A phenylalanine lay amid the helical binding surface of ORF 95, with aliphatic side chains around it and acidic residues toward the edges. A 71-residue minibinder was modelled against this surface and altered one mutation at a time.

Target sequence: MTTLGEMIRKHREDLLQASDTFEDVLYAEAKESSKTPYGAIMTLKKAKGDLPDSYAGTKEDIISYALASKEIDNVINRIRSEALKRVWEDEDAAQ

Starting binder sequence: SNIKDIIELNKKLVILAISPGPPSEKLAKSIYEGIKNVKSPLLKKFGTDQFKKQAKKKPSKVSAKYLKKLQ

Here is the predicted structure of the unmutated complex.
């Protein structure tokens, strides 16, 4: 019997490598899609919302959507963190 | 949009990686087209390398056909 967890574990190394590269490329594209961190985040949130939110697909489909959603969240968090750090630093300079 | 192309290719590469057997004609063709459609040279190389890696693990004439097209 092959469970969802066993399928993920079997391909874990490949998934981790793919996830890191995907996140880096998605981060670069999101930052180039907008002049502002807010705009980049909104673009990513729209793309996340457009993902199928159904569990009606195959087990492979469900895993791929869940991973994509998490990867998008990681990129959003990365952009948000960078923007907060810069805003704190730039706010002093703008005064 | 570029972001949609990136997400779609990632989905297909995940399905390829976690499936127990070689890809169907439909999936292999879709991965090939996804690699061609993304603009990022890094993602094109990564996608091609991942497709080759999975084709070594799960050999098939279908995978070989589409990898040859990526040459």
């Amino acid at each position: 019997m092959t469970t969802l967890g066993e399928m993920i574990r079997k391909h874990r190394e490949d998934l981790l490598q793919a996830s890191d590269t995907f996140e880096d490329v998605l981060y670069a594209e999101a930052k180039e899609s907008s002049k502002t961190p807010y705009g980049a985040i909104m673009t990513l949130k729209k793309a996340k919302g457009d993902l199928p939110d159904s569990y009606a697909g195959t087990k492979e489909d469900i895993i791929s959507y869940a991973l994509a959603s998490k990867e998008i969240d990681n990129v959003i968090n990365r952009i948000r963190s960078e923007a907060l750090k810069r805003v704190w630093e730039d706010e002093d300079a703008a005064q | 949009s570029n972001i949609k192309d990136i997400i779609e290719l990632n989905k297909k590469l995940v399905i390829l990686a976690i499936s127990p057997g070689p890809p169907s004609e439909k999936l292999a063709k879709s991965i090939y087209e996804g690699i061609k459609n993304v603009k990022s040279p890094l993602l094109k190389k990564f996608g091609t390398d991942q497709f080759k890696k999975q084709a070594k693990k799960k050999p098939s004439k279908v995978s070989a056909k589409y990898l040859k097209k990526l040459q």

All structures and outcomes here were computed, and none was checked by experiment. Helix 1 of the binder ran past the phenylalanine, target Phe22, and also met the target helix spanning Glu60 to Ile72. Binder helix 3 lay along target residues Asp14 to Val25. Each mutant was compared with the incumbent, the best design so far, which at first was the starting binder.

## Mutant 1: V14Q

Val14, in binder helix 1, rested against target Leu15, Ser64 and Leu67. With glutamine in its place, the modelled interaction got weaker. Gln14 kept only Leu67, and binder Phe46 lost touch with target Ala18. A longer, polar side chain probably fitted poorly between the leucines.

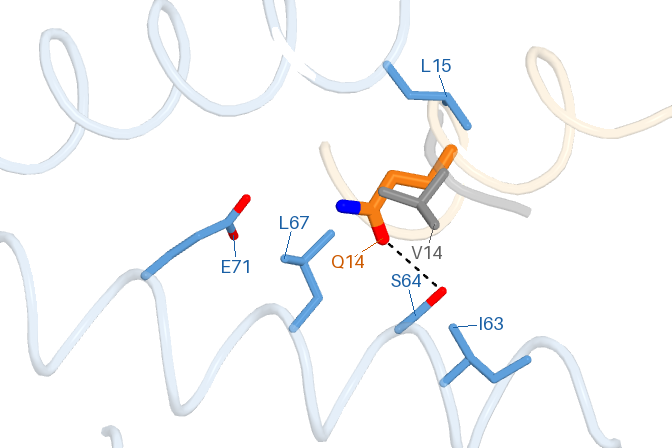
V14Q near target Leu15, Ser64 and Leu67, with the old side chain gray, the new one orange and target residues blue. These views use one predicted model apiece and draw its polar contacts as dashes; the description keeps to bonds found in a majority of the models.

## Mutant 2: I18T

Threonine replaced binder Ile18, which nestled among target His11, Leu15, Glu60 and Ile63. The calculation strongly disfavored this mutant and gave it no reliable placement. Threonine is branched like isoleucine but smaller and more polar, so the pocket seemed to need hydrocarbon bulk.

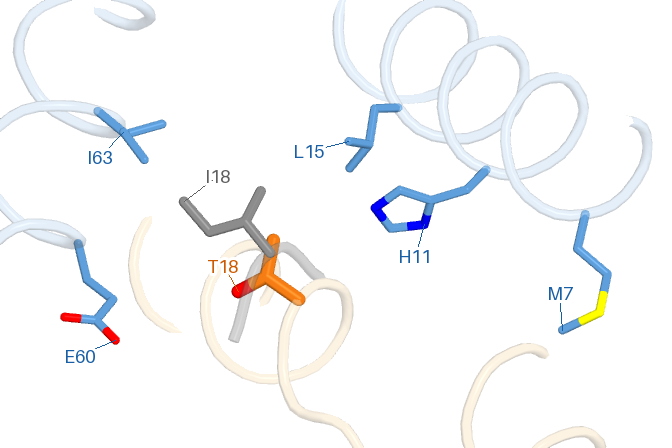
I18T among target His11, Leu15, Glu60 and Ile63.

## Mutant 3: F46W

In binder helix 3, Phe46 lay against target Ala18 and Thr21. Tryptophan there underperformed in silico. It hydrogen-bonded to Thr21 and reached target Phe22 and Val25, leaving Ala18 to binder Gln50. The larger ring may have shifted the helix, but these contacts did not explain the loss.

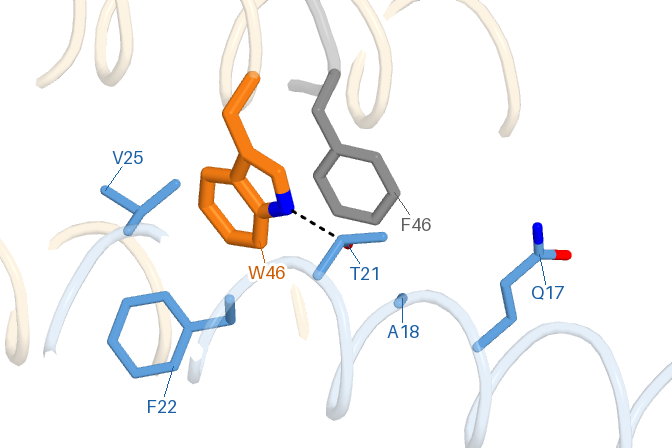
F46W beside target Ala18, Thr21, Phe22 and Val25.

## Mutant 4: I15Q

Binder Ile15, which leaned on target Glu60 from helix 1, became glutamine. The modelled interaction was essentially unchanged, and the incumbent stayed. Gln15 traded that packing for a hydrogen bond to target Asp61, apparently an even exchange.

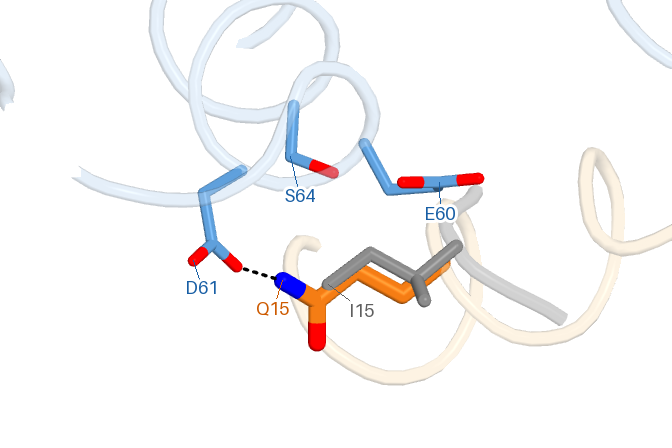
I15Q facing target Glu60, Asp61 and Ser64.

## Mutant 5: N10V

Asn10 of binder helix 1 touched target Phe22 and hydrogen-bonded to Glu71. The valine mutant was far less likely to bind, by the model, and its position on the target was uncertain. Valine's side chain cannot donate a hydrogen bond, which probably left the carboxylate without a partner.

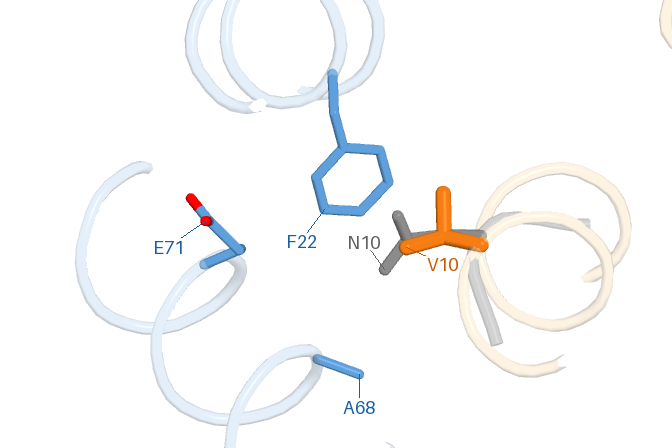
N10V near target Phe22, Ala68 and Glu71.

## Mutant 6: I3G

Early in helix 1, binder Ile3 fitted against target Leu26, Glu29 and Ala30. Changing it to glycine made the modelled interaction much weaker. No dependable complex emerged, plausibly because glycine both emptied the pocket and loosened the helix.

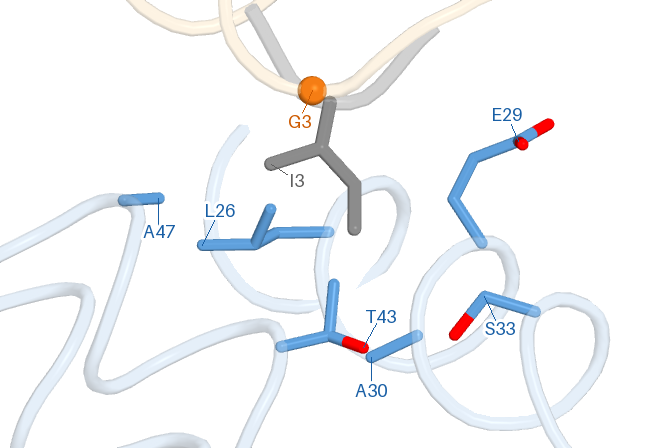
I3G superimposed on the incumbent's pose, near target Leu26, Glu29 and Ala30.

## Mutant 7: S40E

Glutamate was substituted for Ser40, a binder loop residue that only grazed target Val25. The mutant underperformed badly in silico, with no well-defined docking. The added bulk and negative charge may have been unwelcome so near target Glu29.

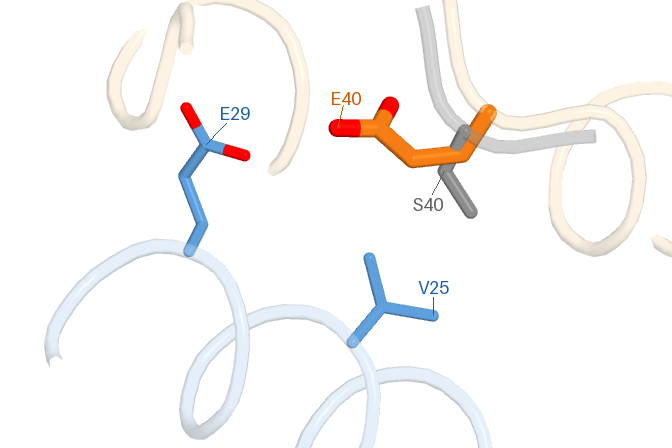
S40E beside target Val25 and Glu29.

## Mutant 8: I7W

Binder Ile7, which met target Ile72 from helix 1, was enlarged to tryptophan. This was heavily disfavored by the calculation, which could not place the binder with confidence. The rigid indole was probably too large for the space between the helices.

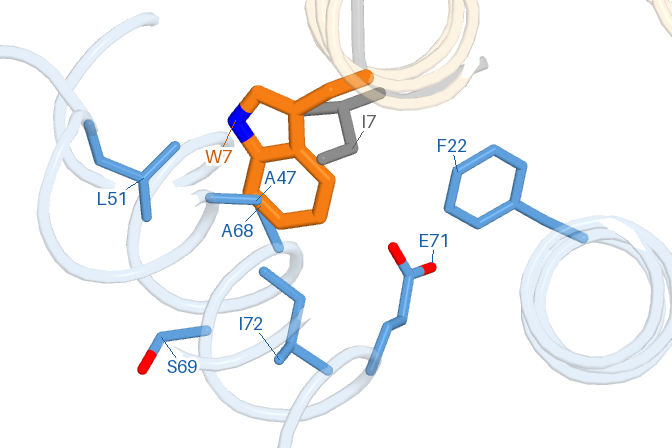
I7W among target Phe22, Leu51, Ala68 and Ile72.

## Mutant 9: I3Y

Tyrosine took the place of binder Ile3 against target Leu26, Glu29 and Ala30. By the model, binding became far less likely. No trustworthy arrangement was found, suggesting that the pocket could not house a long aromatic side chain.

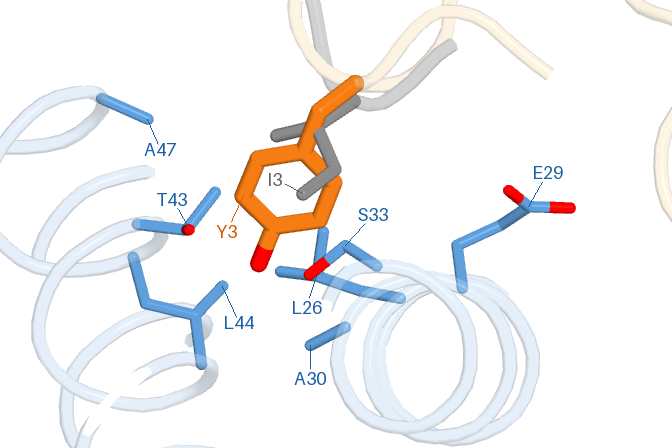
I3Y laid over the incumbent's pose, near target Leu26, Glu29 and Ala30.

## Mutant 10: I15R

Binder Ile15, in contact with target Glu60, was changed to arginine. The mutant roughly matched the incumbent in silico and was not kept. Arg15 formed a salt bridge with target Asp61, while binder Phe46 moved from target Ala18 to Val25. As with glutamine, a polar link seemed merely to offset the lost packing.

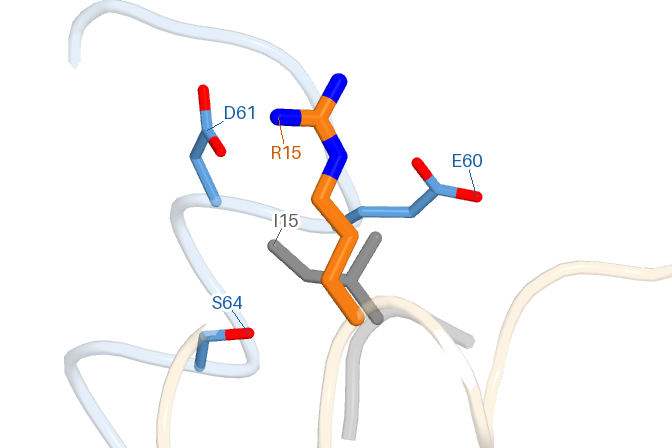
I15R facing target Glu60, Asp61 and Ser64.

## Mutant 11: I3T

Threonine preserved the branching of binder Ile3 while bringing a hydroxyl toward target Leu26, Glu29 and Ala30. The modelled interaction weakened sharply, and the binding geometry was left unresolved. Branching evidently could not substitute for a full nonpolar side chain.

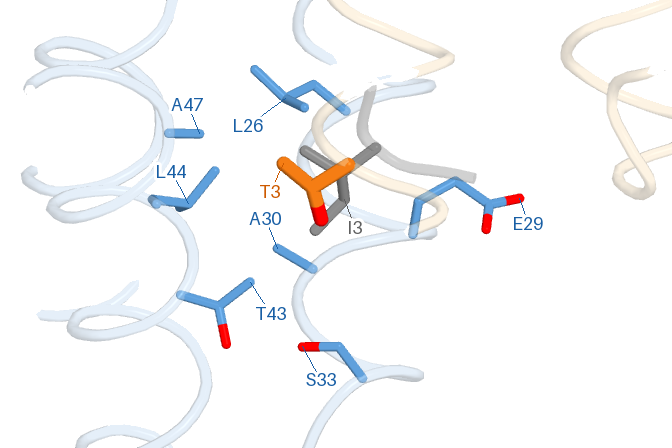
I3T among target Leu26, Glu29, Ala30 and Thr43.

## Mutant 12: I3N

Asparagine introduced an amide where binder Ile3 had touched target Leu26, Glu29 and Ala30. It underperformed by a wide margin in silico and yielded no credible complex. Burying an amide in this largely nonpolar pocket was probably costly.

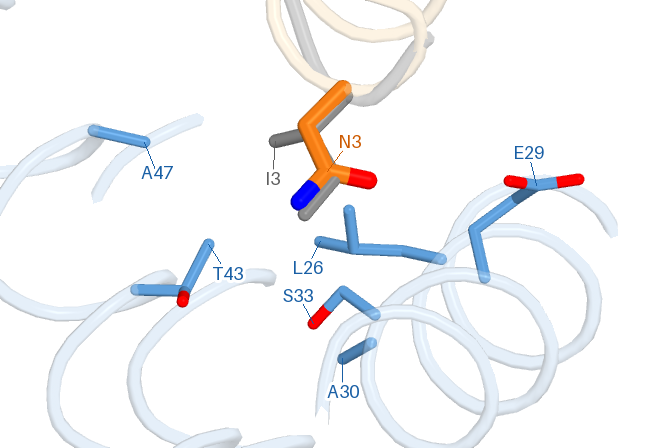
I3N overlaid on the incumbent's pose, near target Leu26, Glu29 and Ala30.

## Mutant 13: K53Y

Lys53 of binder helix 3, salt-bridged to target Asp14, was mutated to tyrosine. The calculation had no clear preference, so lysine stayed. Tyr53 lay against Asp14 and hydrogen-bonded to it, while binder Phe46 lost target Ala18. The charge at this position appeared dispensable.

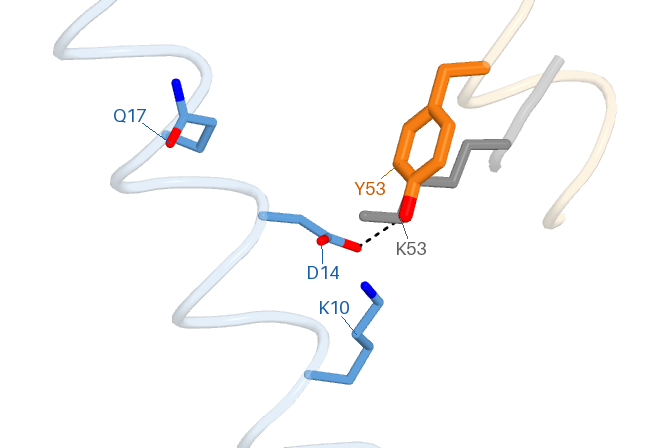
K53Y near target Lys10, Asp14 and Gln17.

## Mutant 14: N10K

Lysine replaced binder Asn10, the neighbor of target Phe22 and hydrogen-bond partner of Glu71. The model judged this mutant less likely to bind. Lys10 still touched Phe22 and formed a salt bridge with Glu71. Keeping a polar partner may explain why it fared better than valine, although the compact amide seemed to fit best.

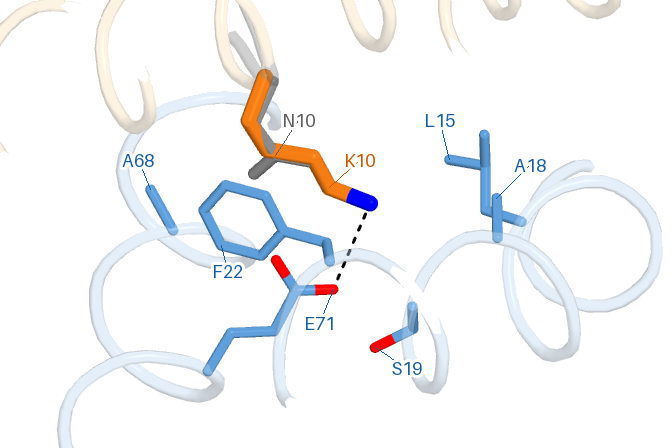
N10K beside target Phe22 and Glu71.

## Mutant 15: L43H

Binder Leu43, which covered target Val25 from helix 3, became histidine. The modelled interaction held about steady, and the mutation was dropped. His43 kept the contact, and binder Phe46 also reached Val25. The position was perhaps exposed enough to tolerate a polar ring.

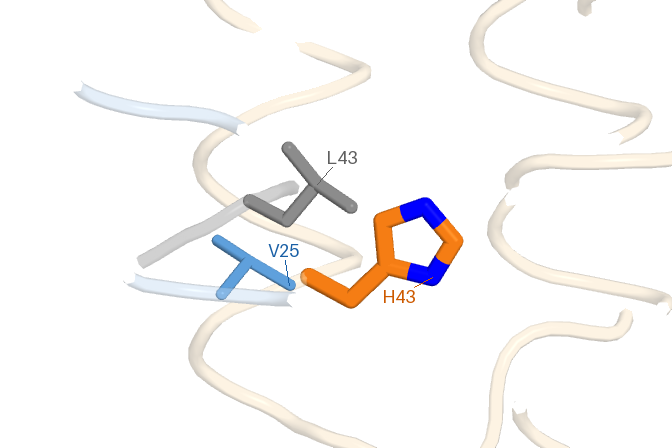
L43H against target Val25.

## Mutant 16: I3V

Valine shortened binder Ile3 by one carbon where it met target Leu26, Glu29 and Ala30. The calculation strongly disfavored even this change. Val3 retained only Glu29. Taken with the other replacements here, this suggested that the pocket required isoleucine's reach and shape as well as its nonpolar character.

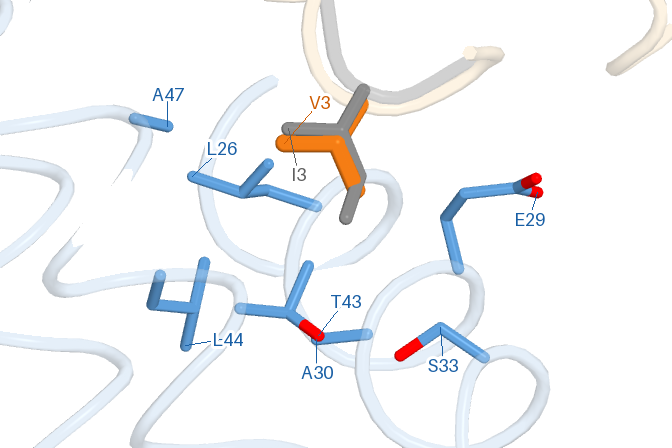
I3V among target Leu26, Glu29, Ala30 and Thr43.

## Mutant 17: K53H

Histidine replaced binder Lys53, the salt-bridge partner of target Asp14. The mutant outperformed the starting binder in silico and became the incumbent. His53 only brushed Asp14, binder Phe46 shifted from target Ala18 to Val25, and binder Lys11 lost target Ser64. As with tyrosine, the salt bridge seemed unnecessary, but the contacts did not account for the gain.

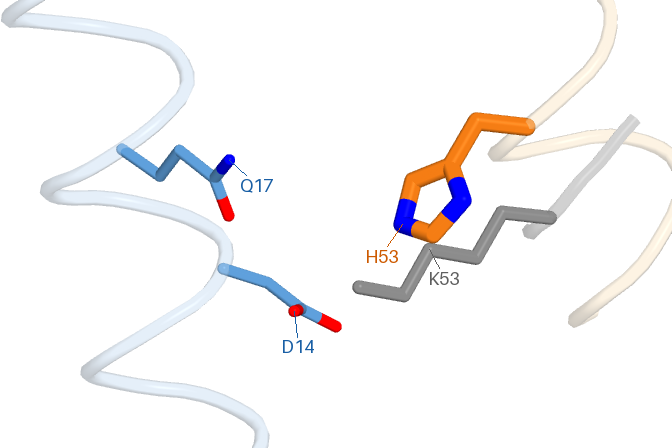
K53H near target Asp14 and Gln17.

## Mutant 18: K11M

In the K53H incumbent, Lys11 of binder helix 1 rested on target Tyr65. With methionine there, the modelled interaction got stronger, and K11M/K53H was carried forward. Met11 touched target Tyr65 and Ala68 and made a backbone hydrogen bond with Ser64. Binder Ile7 gained target Leu26, and binder Ile15 gained target Asp61 and Ser64, though binder Asn2 lost its hydrogen bond to target Glu29. An uncharged side chain probably let the helix settle more snugly.

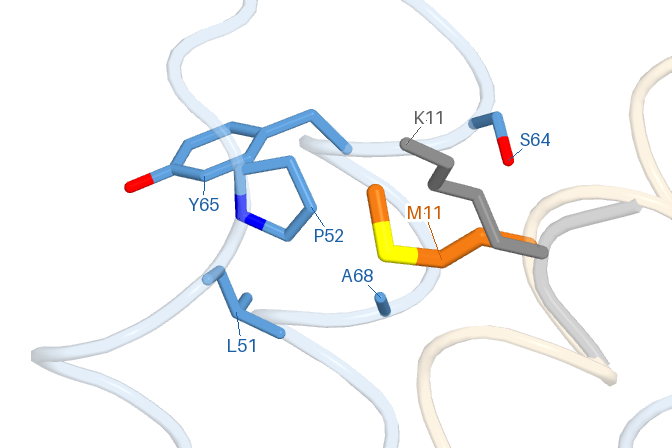
K11M among target Pro52, Ser64, Tyr65 and Ala68.

## Mutant 19: L43M

On the K11M/K53H background, methionine replaced binder Leu43, which lay on target Val25. The calculation favored the mutant, making it the incumbent. Met43 held Val25 and extended to target Phe22. Binder Ile3, Ser40 and Phe46 picked up contacts with target Ala30, Glu29 and Ala18, respectively. The gain may have come from a flexible chain reaching an aromatic ring that leucine and histidine had both missed.

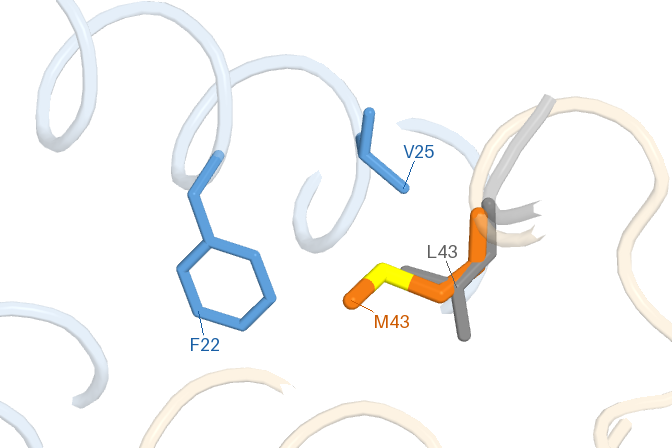
L43M against target Phe22 and Val25.

## The resulting interface

The best design overall was K11M/L43M/K53H, which far outperformed the starting binder in silico and had a confidently predicted interface.

Final binder sequence: SNIKDIIELNMKLVILAISPGPPSEKLAKSIYEGIKNVKSPLMKKFGTDQFKHQAKKKPSKVSAKYLKKLQ

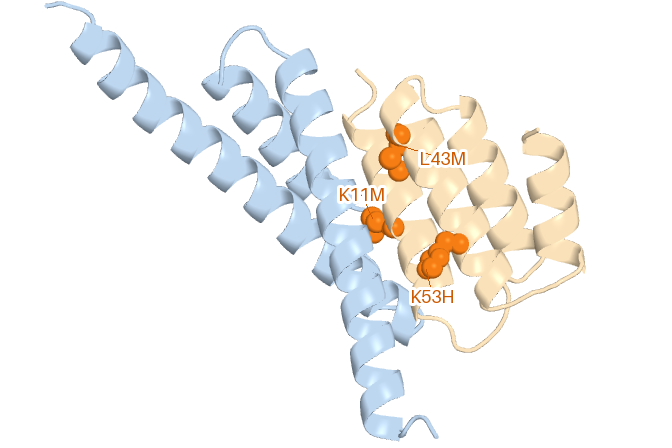
The final complex, with the target pale blue, the binder pale orange and the side chains of K11M/L43M/K53H as orange spheres.

The predictions favored a closely fitted aliphatic face on binder helix 1: Ile3 against target Leu26, Glu29, Ala30 and Thr43; Ile7 against target Leu26 and Ile72; Val14 against target Ser64 and Leu67; and Ile18 against target Leu15, Glu60 and Ile63. Within that face, they preferred a small amide, Asn10, to partner target Glu71. Methionine was favored at binder position 11, beside target Pro52, Tyr65 and Ala68, and at position 43, where it joined binder Phe46 around target Phe22.

The acidic edge was more permissive. Binder position 15 accepted polar or positive side chains without benefit, and histidine was preferred at position 53, ending up hydrogen-bonded to target Asp14 while binder Lys57 supplied the salt bridge. The changes to avoid, by the model, were any of the tested replacements of binder Ile3, polar residues at positions 14 and 18, tryptophan at 7 or 46, valine or lysine at 10, and glutamate at 40 beside target Glu29.